Designing a minibinder against a Listeria LXG domain-containing protein

The target is an LXG domain-containing protein from Listeria, possibly a single domain of it: MPRIEIGEVRYFVEQFLRESKRLRDAMRDYRKAVAKLLVDDEIKGEFVDSAKSYYETVHYPIVDTTIECLSEADRILKKYVQDFESQVDDAF

The starting design is a 92-residue minibinder: DEDDDDEDERDRYRRRILFFMKLIIEILAIFLEVLPMGDPEIAREFLQLVKEVIKQLKDSPDSDVEEVFEDVAAKAKRFRAKIERRRRRRRH

All structures here are computed, and every effect on binding is a prediction drawn from them rather than a measurement.

Round 1, E7R/F46Y, is predicted to improve binding over the starting design. In the binder's second helix, Tyr46 keeps the contact Phe46 made with target Ile62 and adds a hydrogen bond to target Thr66. In the first helix, Arg7 gives up Glu7's salt bridge to target Arg3. The new hydrogen bond is the likelier benefit, though neither change is tested alone. Both enter the baseline, the best design so far, on which each round builds and against which it is compared.

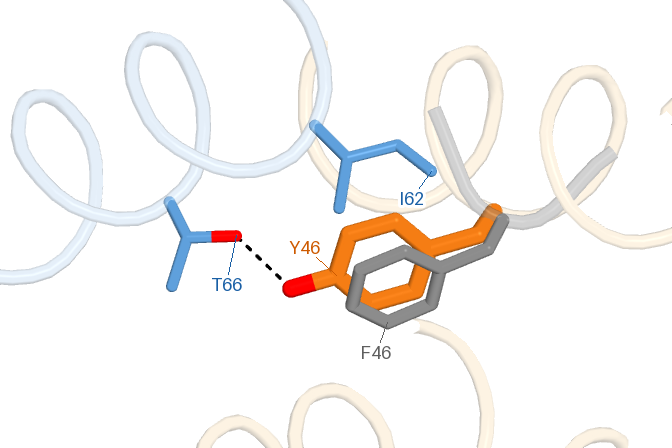
F46Y beside target Ile62 and Thr66, with the old side chain gray, the new one orange and target residues blue. In every panel, a dashed line is a polar contact in that particular model; the description keeps to bonds found in a majority of the models.

In round 2, R10K/F31I is predicted to impair binding severely, and no reliable complex emerges. Binder Phe31, in the first helix, had rested against target Met27, Ile62, Val63 and Thr66, a patch that the smaller, branched isoleucine may fill poorly. The lysine keeps the charge of Arg10, which lay against target Phe84, and looks the milder change.

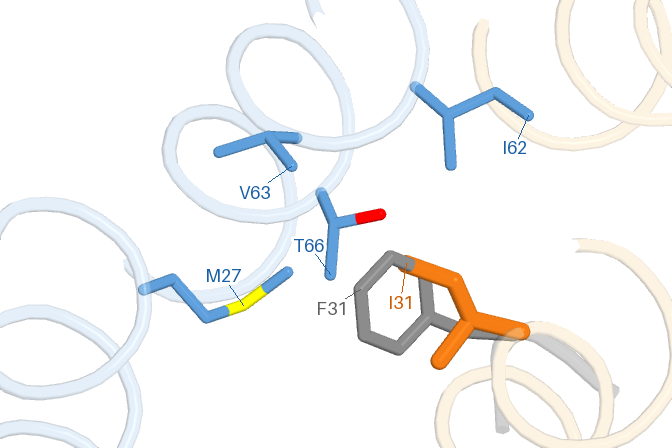
F31I with target Met27, Ile62, Val63 and Thr66.

Round 3 tries M21W/I24R, which is predicted to be tolerated, without a gain that would replace the baseline. Both first-helix residues still touch target Phe16. Trp21 loses methionine's contact with target Leu77, while Arg24 trades target Ala73 for Leu70, a hydrogen bond to Ser20 and a salt bridge to Asp74. The polar gains may simply offset the lost packing.

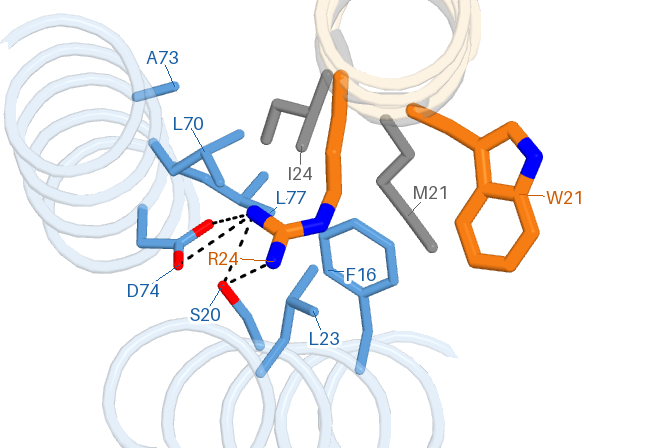
M21W/I24R near target Phe16, Ser20, Leu70, Ala73, Asp74 and Leu77.

With F31K/K51E in round 4, predicted affinity is far lower and the binder cannot be placed with confidence. Lys31 would bring a charge into the largely nonpolar patch that binder Phe31 covered, a plausible cause. Binder Lys51 only grazed target Thr65, but its charge reversal may also contribute.

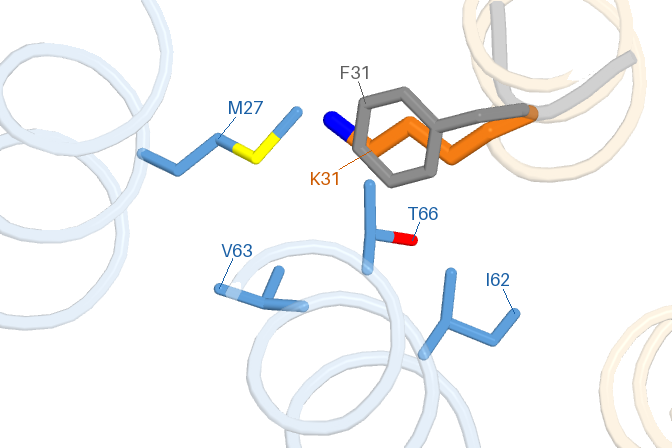
F31K with target Met27, Ile62, Val63 and Thr66.

Round 5, Y13W/G38M, leaves predicted binding about level and is not kept. In the binder's first helix, Tyr13 lay on target Tyr80, Val81 and Phe84; tryptophan retains Phe84 and shifts toward Asp83 and Gln87. Met38, in a binder loop, reaches target Tyr54, which glycine hardly met. A different large ring seems acceptable at position 13.

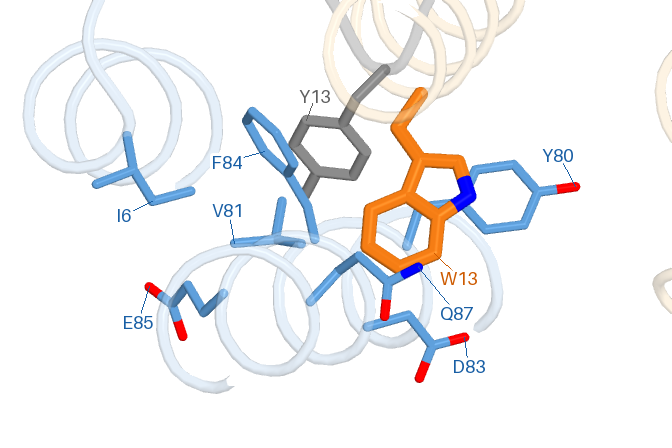
Y13W near target Tyr80, Val81, Asp83, Phe84 and Gln87.

Predicted affinity is also little changed by F20W/I24F in round 6, so the baseline stands. Binder Phe20 sat against target Ala73, Ile76 and Leu77, whereas the bulkier tryptophan only skims Leu77 and Tyr80. Binder Phe24 keeps isoleucine's contacts with target Phe16 and Ala73 and adds Cys69, perhaps compensating.

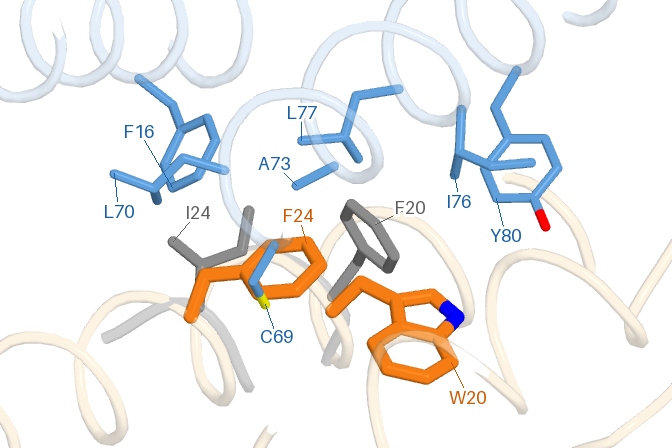
F20W/I24F among target Phe16, Cys69, Ala73, Ile76, Leu77 and Tyr80.

Round 7's K51F/I54H is a much poorer predicted binder, with no dependable binding mode. In the binder's second helix, Ile54 had packed against target Glu68 and Cys69, and a more polar, flat histidine may fit there badly. Phe51 also puts a hydrophobic ring at the rim, near target Thr65. Either could be responsible.

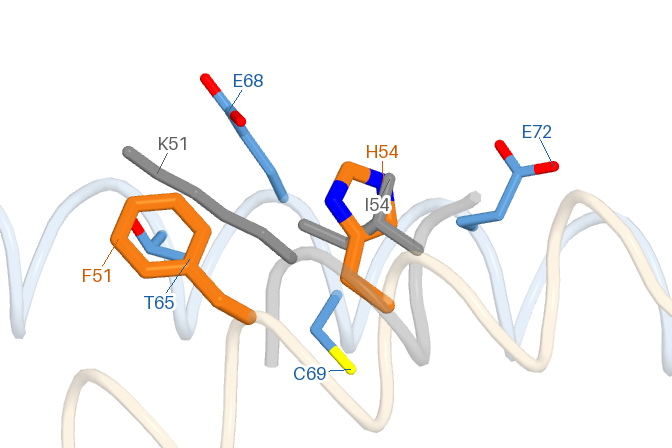
K51F/I54H beside target Thr65, Glu68, Cys69 and Glu72.

In round 8, F31Y/L35M is predicted to be neutral and is not carried forward. Binder Tyr31 still covers target Met27, Ile62 and Thr66, though no longer Val63. A turn further along the helix, Met35 meets target Tyr30 and His59 as leucine did. Preserving the ring and the neighboring hydrophobic chain appears to preserve the fit.

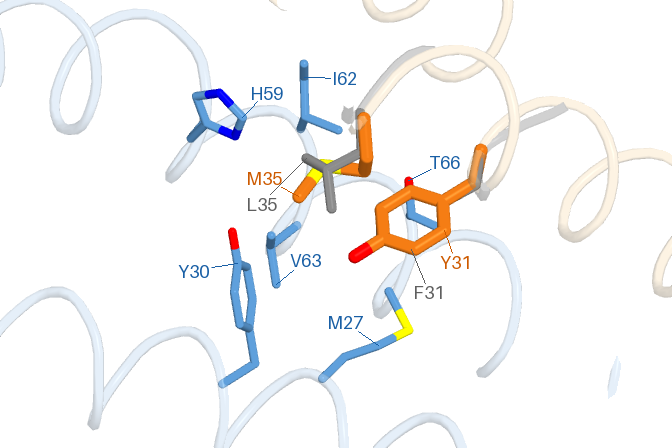
F31Y/L35M with target Met27, Tyr30, His59, Ile62, Val63 and Thr66.

L35R/A43F, in round 9, is predicted to be highly damaging and yields no trustworthy complex. Arginine introduces a charge where binder Leu35 lay against target Tyr30 and His59. In the second helix, phenylalanine needs much more room than Ala43, whose methyl group already touched target Ile62. Charge, crowding or both could explain the loss.

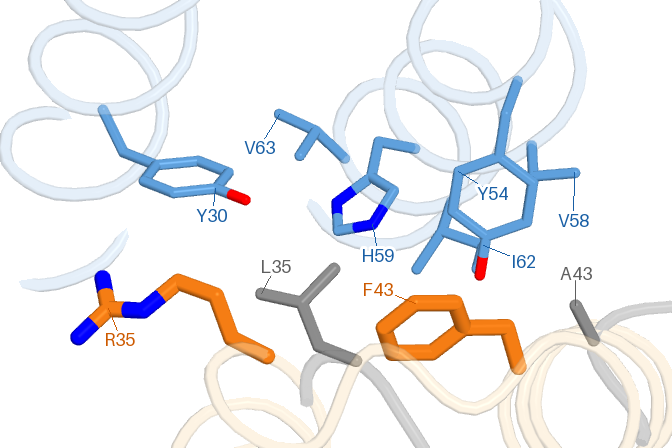
A43F/L35R near target Tyr30, Tyr54, His59 and Ile62.

For round 10, F31I/G38L, predicted affinity is far lower, again without a credible placement. Leucine removes glycine's flexibility from the binder loop near target Tyr54, though methionine was accepted there. F31I has now fared badly with different partners, which points toward the loss of the ring over target Met27, Ile62, Val63 and Thr66.

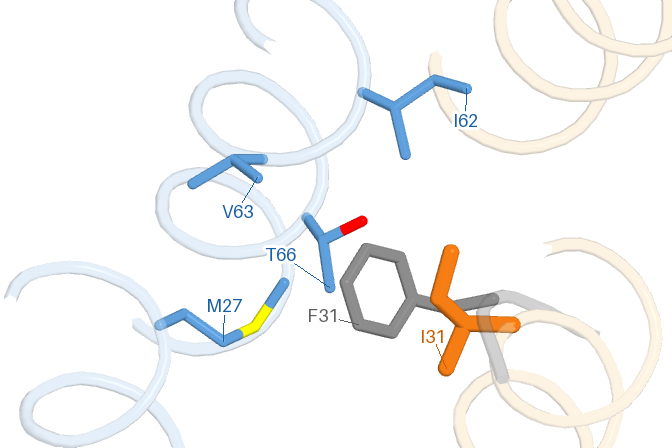
F31I against target Met27, Ile62, Val63 and Thr66.

Round 11 brings F31W/Y46D, predicted to impair binding greatly and leaving the docking unresolved. Tryptophan may be too large for binder Phe31's site. Aspartate is probably too short to reproduce binder Tyr46's packing on target Ile62 and hydrogen bond to Thr66, and it adds a charge. The two effects cannot be separated.

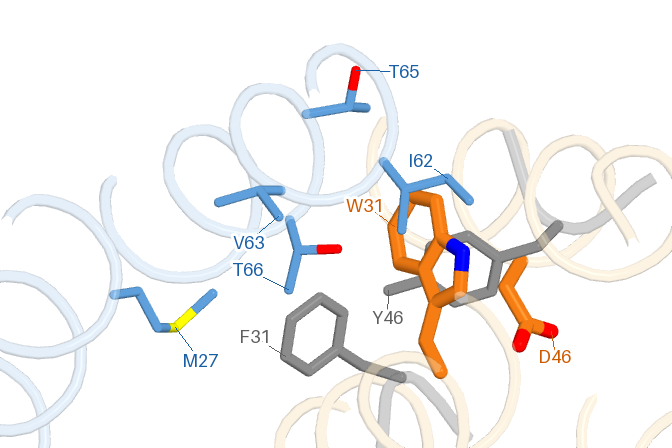
F31W/Y46D, laid onto the earlier design's pose, with target Met27, Ile62, Val63 and Thr66.

Round 12's R16N/V50I is a much better predicted binder and joins the baseline. In the binder's first helix, Arg16 had no lasting target contact, while the shorter Asn16 packs against target Tyr80 and hydrogen-bonds to it. In the second, Ile50 keeps valine's partners, target Thr65 and Cys69, and its extra carbon may fill the space more snugly. Binder Asp62 also gains packing against target Lys79. The credit belongs to the pair.

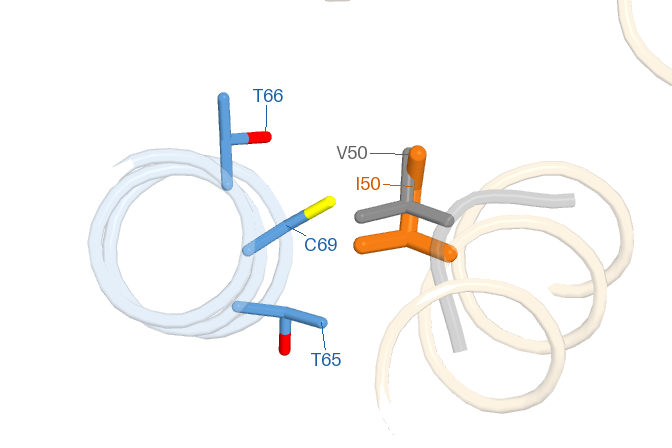
V50I beside target Thr65, Thr66 and Cys69.

In round 13, D6P/Y13L is predicted to be damaging and is dropped. Binder Tyr13 now spans target Val9, Tyr80, Val81 and Phe84, but leucine reaches only Phe84, and binder Asn16 loses its hydrogen bond to target Tyr80. The missing ring is a likely cause. Binder position 6 has no persistent target contact either way, although proline could disturb the start of the helix.

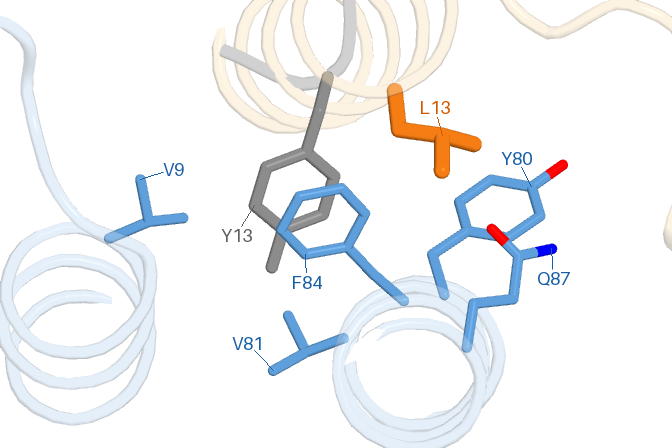
Y13L with target Val9, Tyr80, Val81 and Phe84.

E9K/Y46M, in round 14, is predicted to impair binding sharply, and no convincing complex forms. Methionine has neither the ring nor the hydroxyl with which binder Tyr46 engaged target Ile62 and Thr66. Lysine reverses the charge of binder Glu9, which lay against target Phe84. As in round 11, the result suggests that position 46 needs its ring, without isolating it.

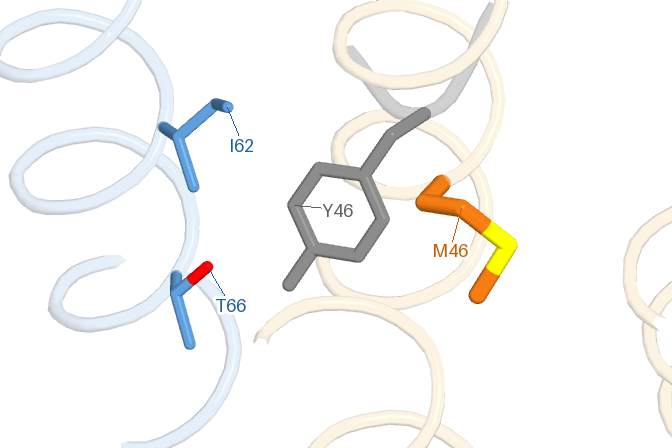
Y46M, laid onto the earlier design's pose, beside target Ile62 and Thr66.

Predicted affinity is far lower for round 15's Y13H/M21R. Binder His13 holds target Tyr80 and Phe84 but lets go of Val9 and Val81. Binder Arg21 keeps target Phe16, loses methionine's contact with Val13, and brings a charge to a hydrophobic surface. Further away, binder Lys58 loses its salt bridge to target Glu68. Thinner packing and the misplaced charge may both count.

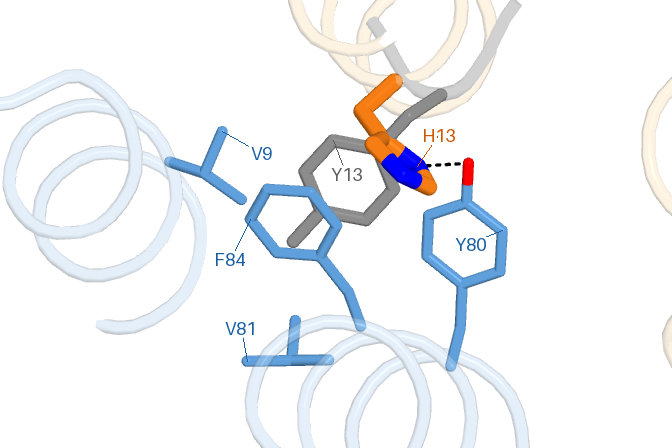
Y13H with target Val9, Tyr80, Val81 and Phe84.

Round 16, R10K/Y13R, gives a poorer predicted binder, and the baseline is unchanged. Neither arginine nor lysine at binder position 10 holds a stable target contact here. Binder Arg13 retains only target Phe84, losing Val9, Tyr80 and Val81. Together with the leucine and histidine variants, this suggests that the site prefers a large aromatic side chain.

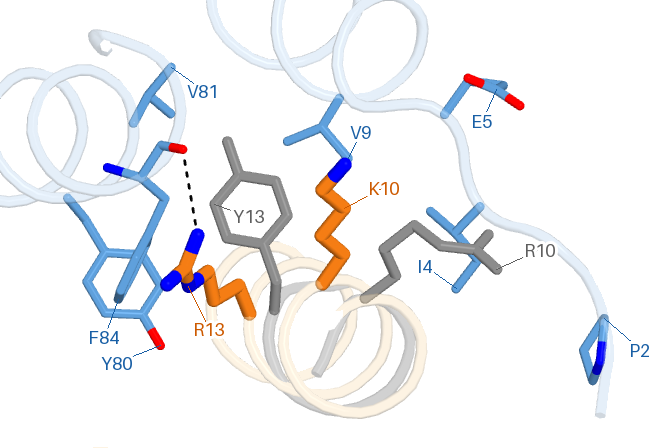
R10K/Y13R near target Glu5, Val9, Tyr80, Val81 and Phe84.

In round 17, R10Y/R12Q is predicted to be advantageous and is kept. Where binder Arg10 had no settled partner, tyrosine packs against target Glu5, Ile6 and Phe84 and hydrogen-bonds to the backbone of Glu5. Binder position 12 forms no regular target contact before or after. Tyr10 is thus the more likely source of the gain, though an indirect effect of Gln12 is possible.

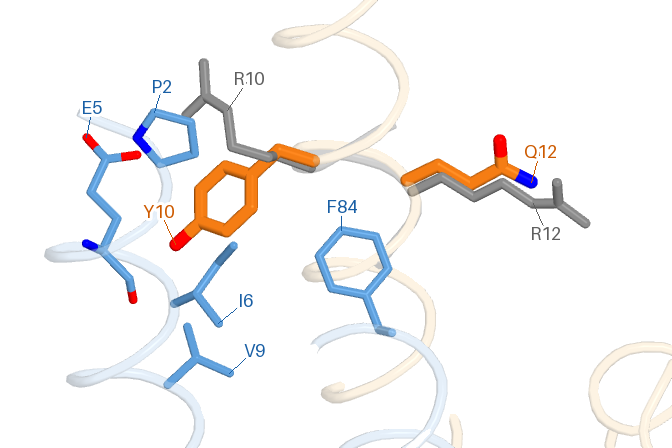
R10Y/R12Q with target Glu5, Ile6, Val9 and Phe84.

The best design overall carries E7R/R10Y/R12Q/R16N/F46Y/V50I. It has a confidently modeled interface and is a far better predicted binder than the starting design: DEDDDDRDEYDQYRRNILFFMKLIIEILAIFLEVLPMGDPEIAREYLQLIKEVIKQLKDSPDSDVEEVFEDVAAKAKRFRAKIERRRRRRRH

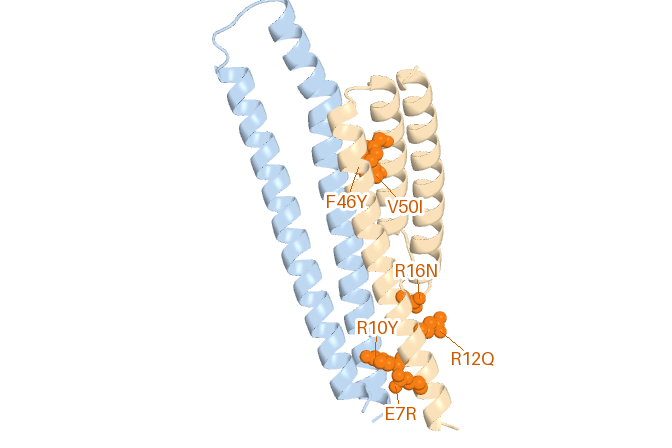
The whole final complex, with the target pale blue, the binder pale orange and the side chains that differ from the start as orange spheres.

The predictions favor a binder that covers this target's helices with well-fitted hydrophobic side chains, supported by hydrogen bonds. Binder position 31 suits phenylalanine or tyrosine over target Met27, Ile62 and Thr66, and position 13 suits tyrosine or tryptophan by target Phe84. Tyrosines at binder positions 10 and 46 combine packing with hydrogen bonds to the target's Glu5 backbone and Thr66. Binder Asn16 against target Tyr80 and binder Ile50 against target Thr65 and Cys69 are favored together. Binder positions 20, 21 and 24 pack around target Phe16, Ala73 and Leu77 and accept some larger rings, with no net gain.

Since changes came in pairs, the cautions are inferences. The models argue against isoleucine, lysine or tryptophan at binder position 31, against leucine, histidine or arginine at 13, and against losing the ring at 46. They also favor keeping position 43 small and positions 21, 35 and 54 nonpolar. Charge at the interface appears easier to accommodate where the target offers a partner, as Asp74 does for an arginine at binder position 24 and as Glu68 and Lys79 do for binder Lys58 and Asp62.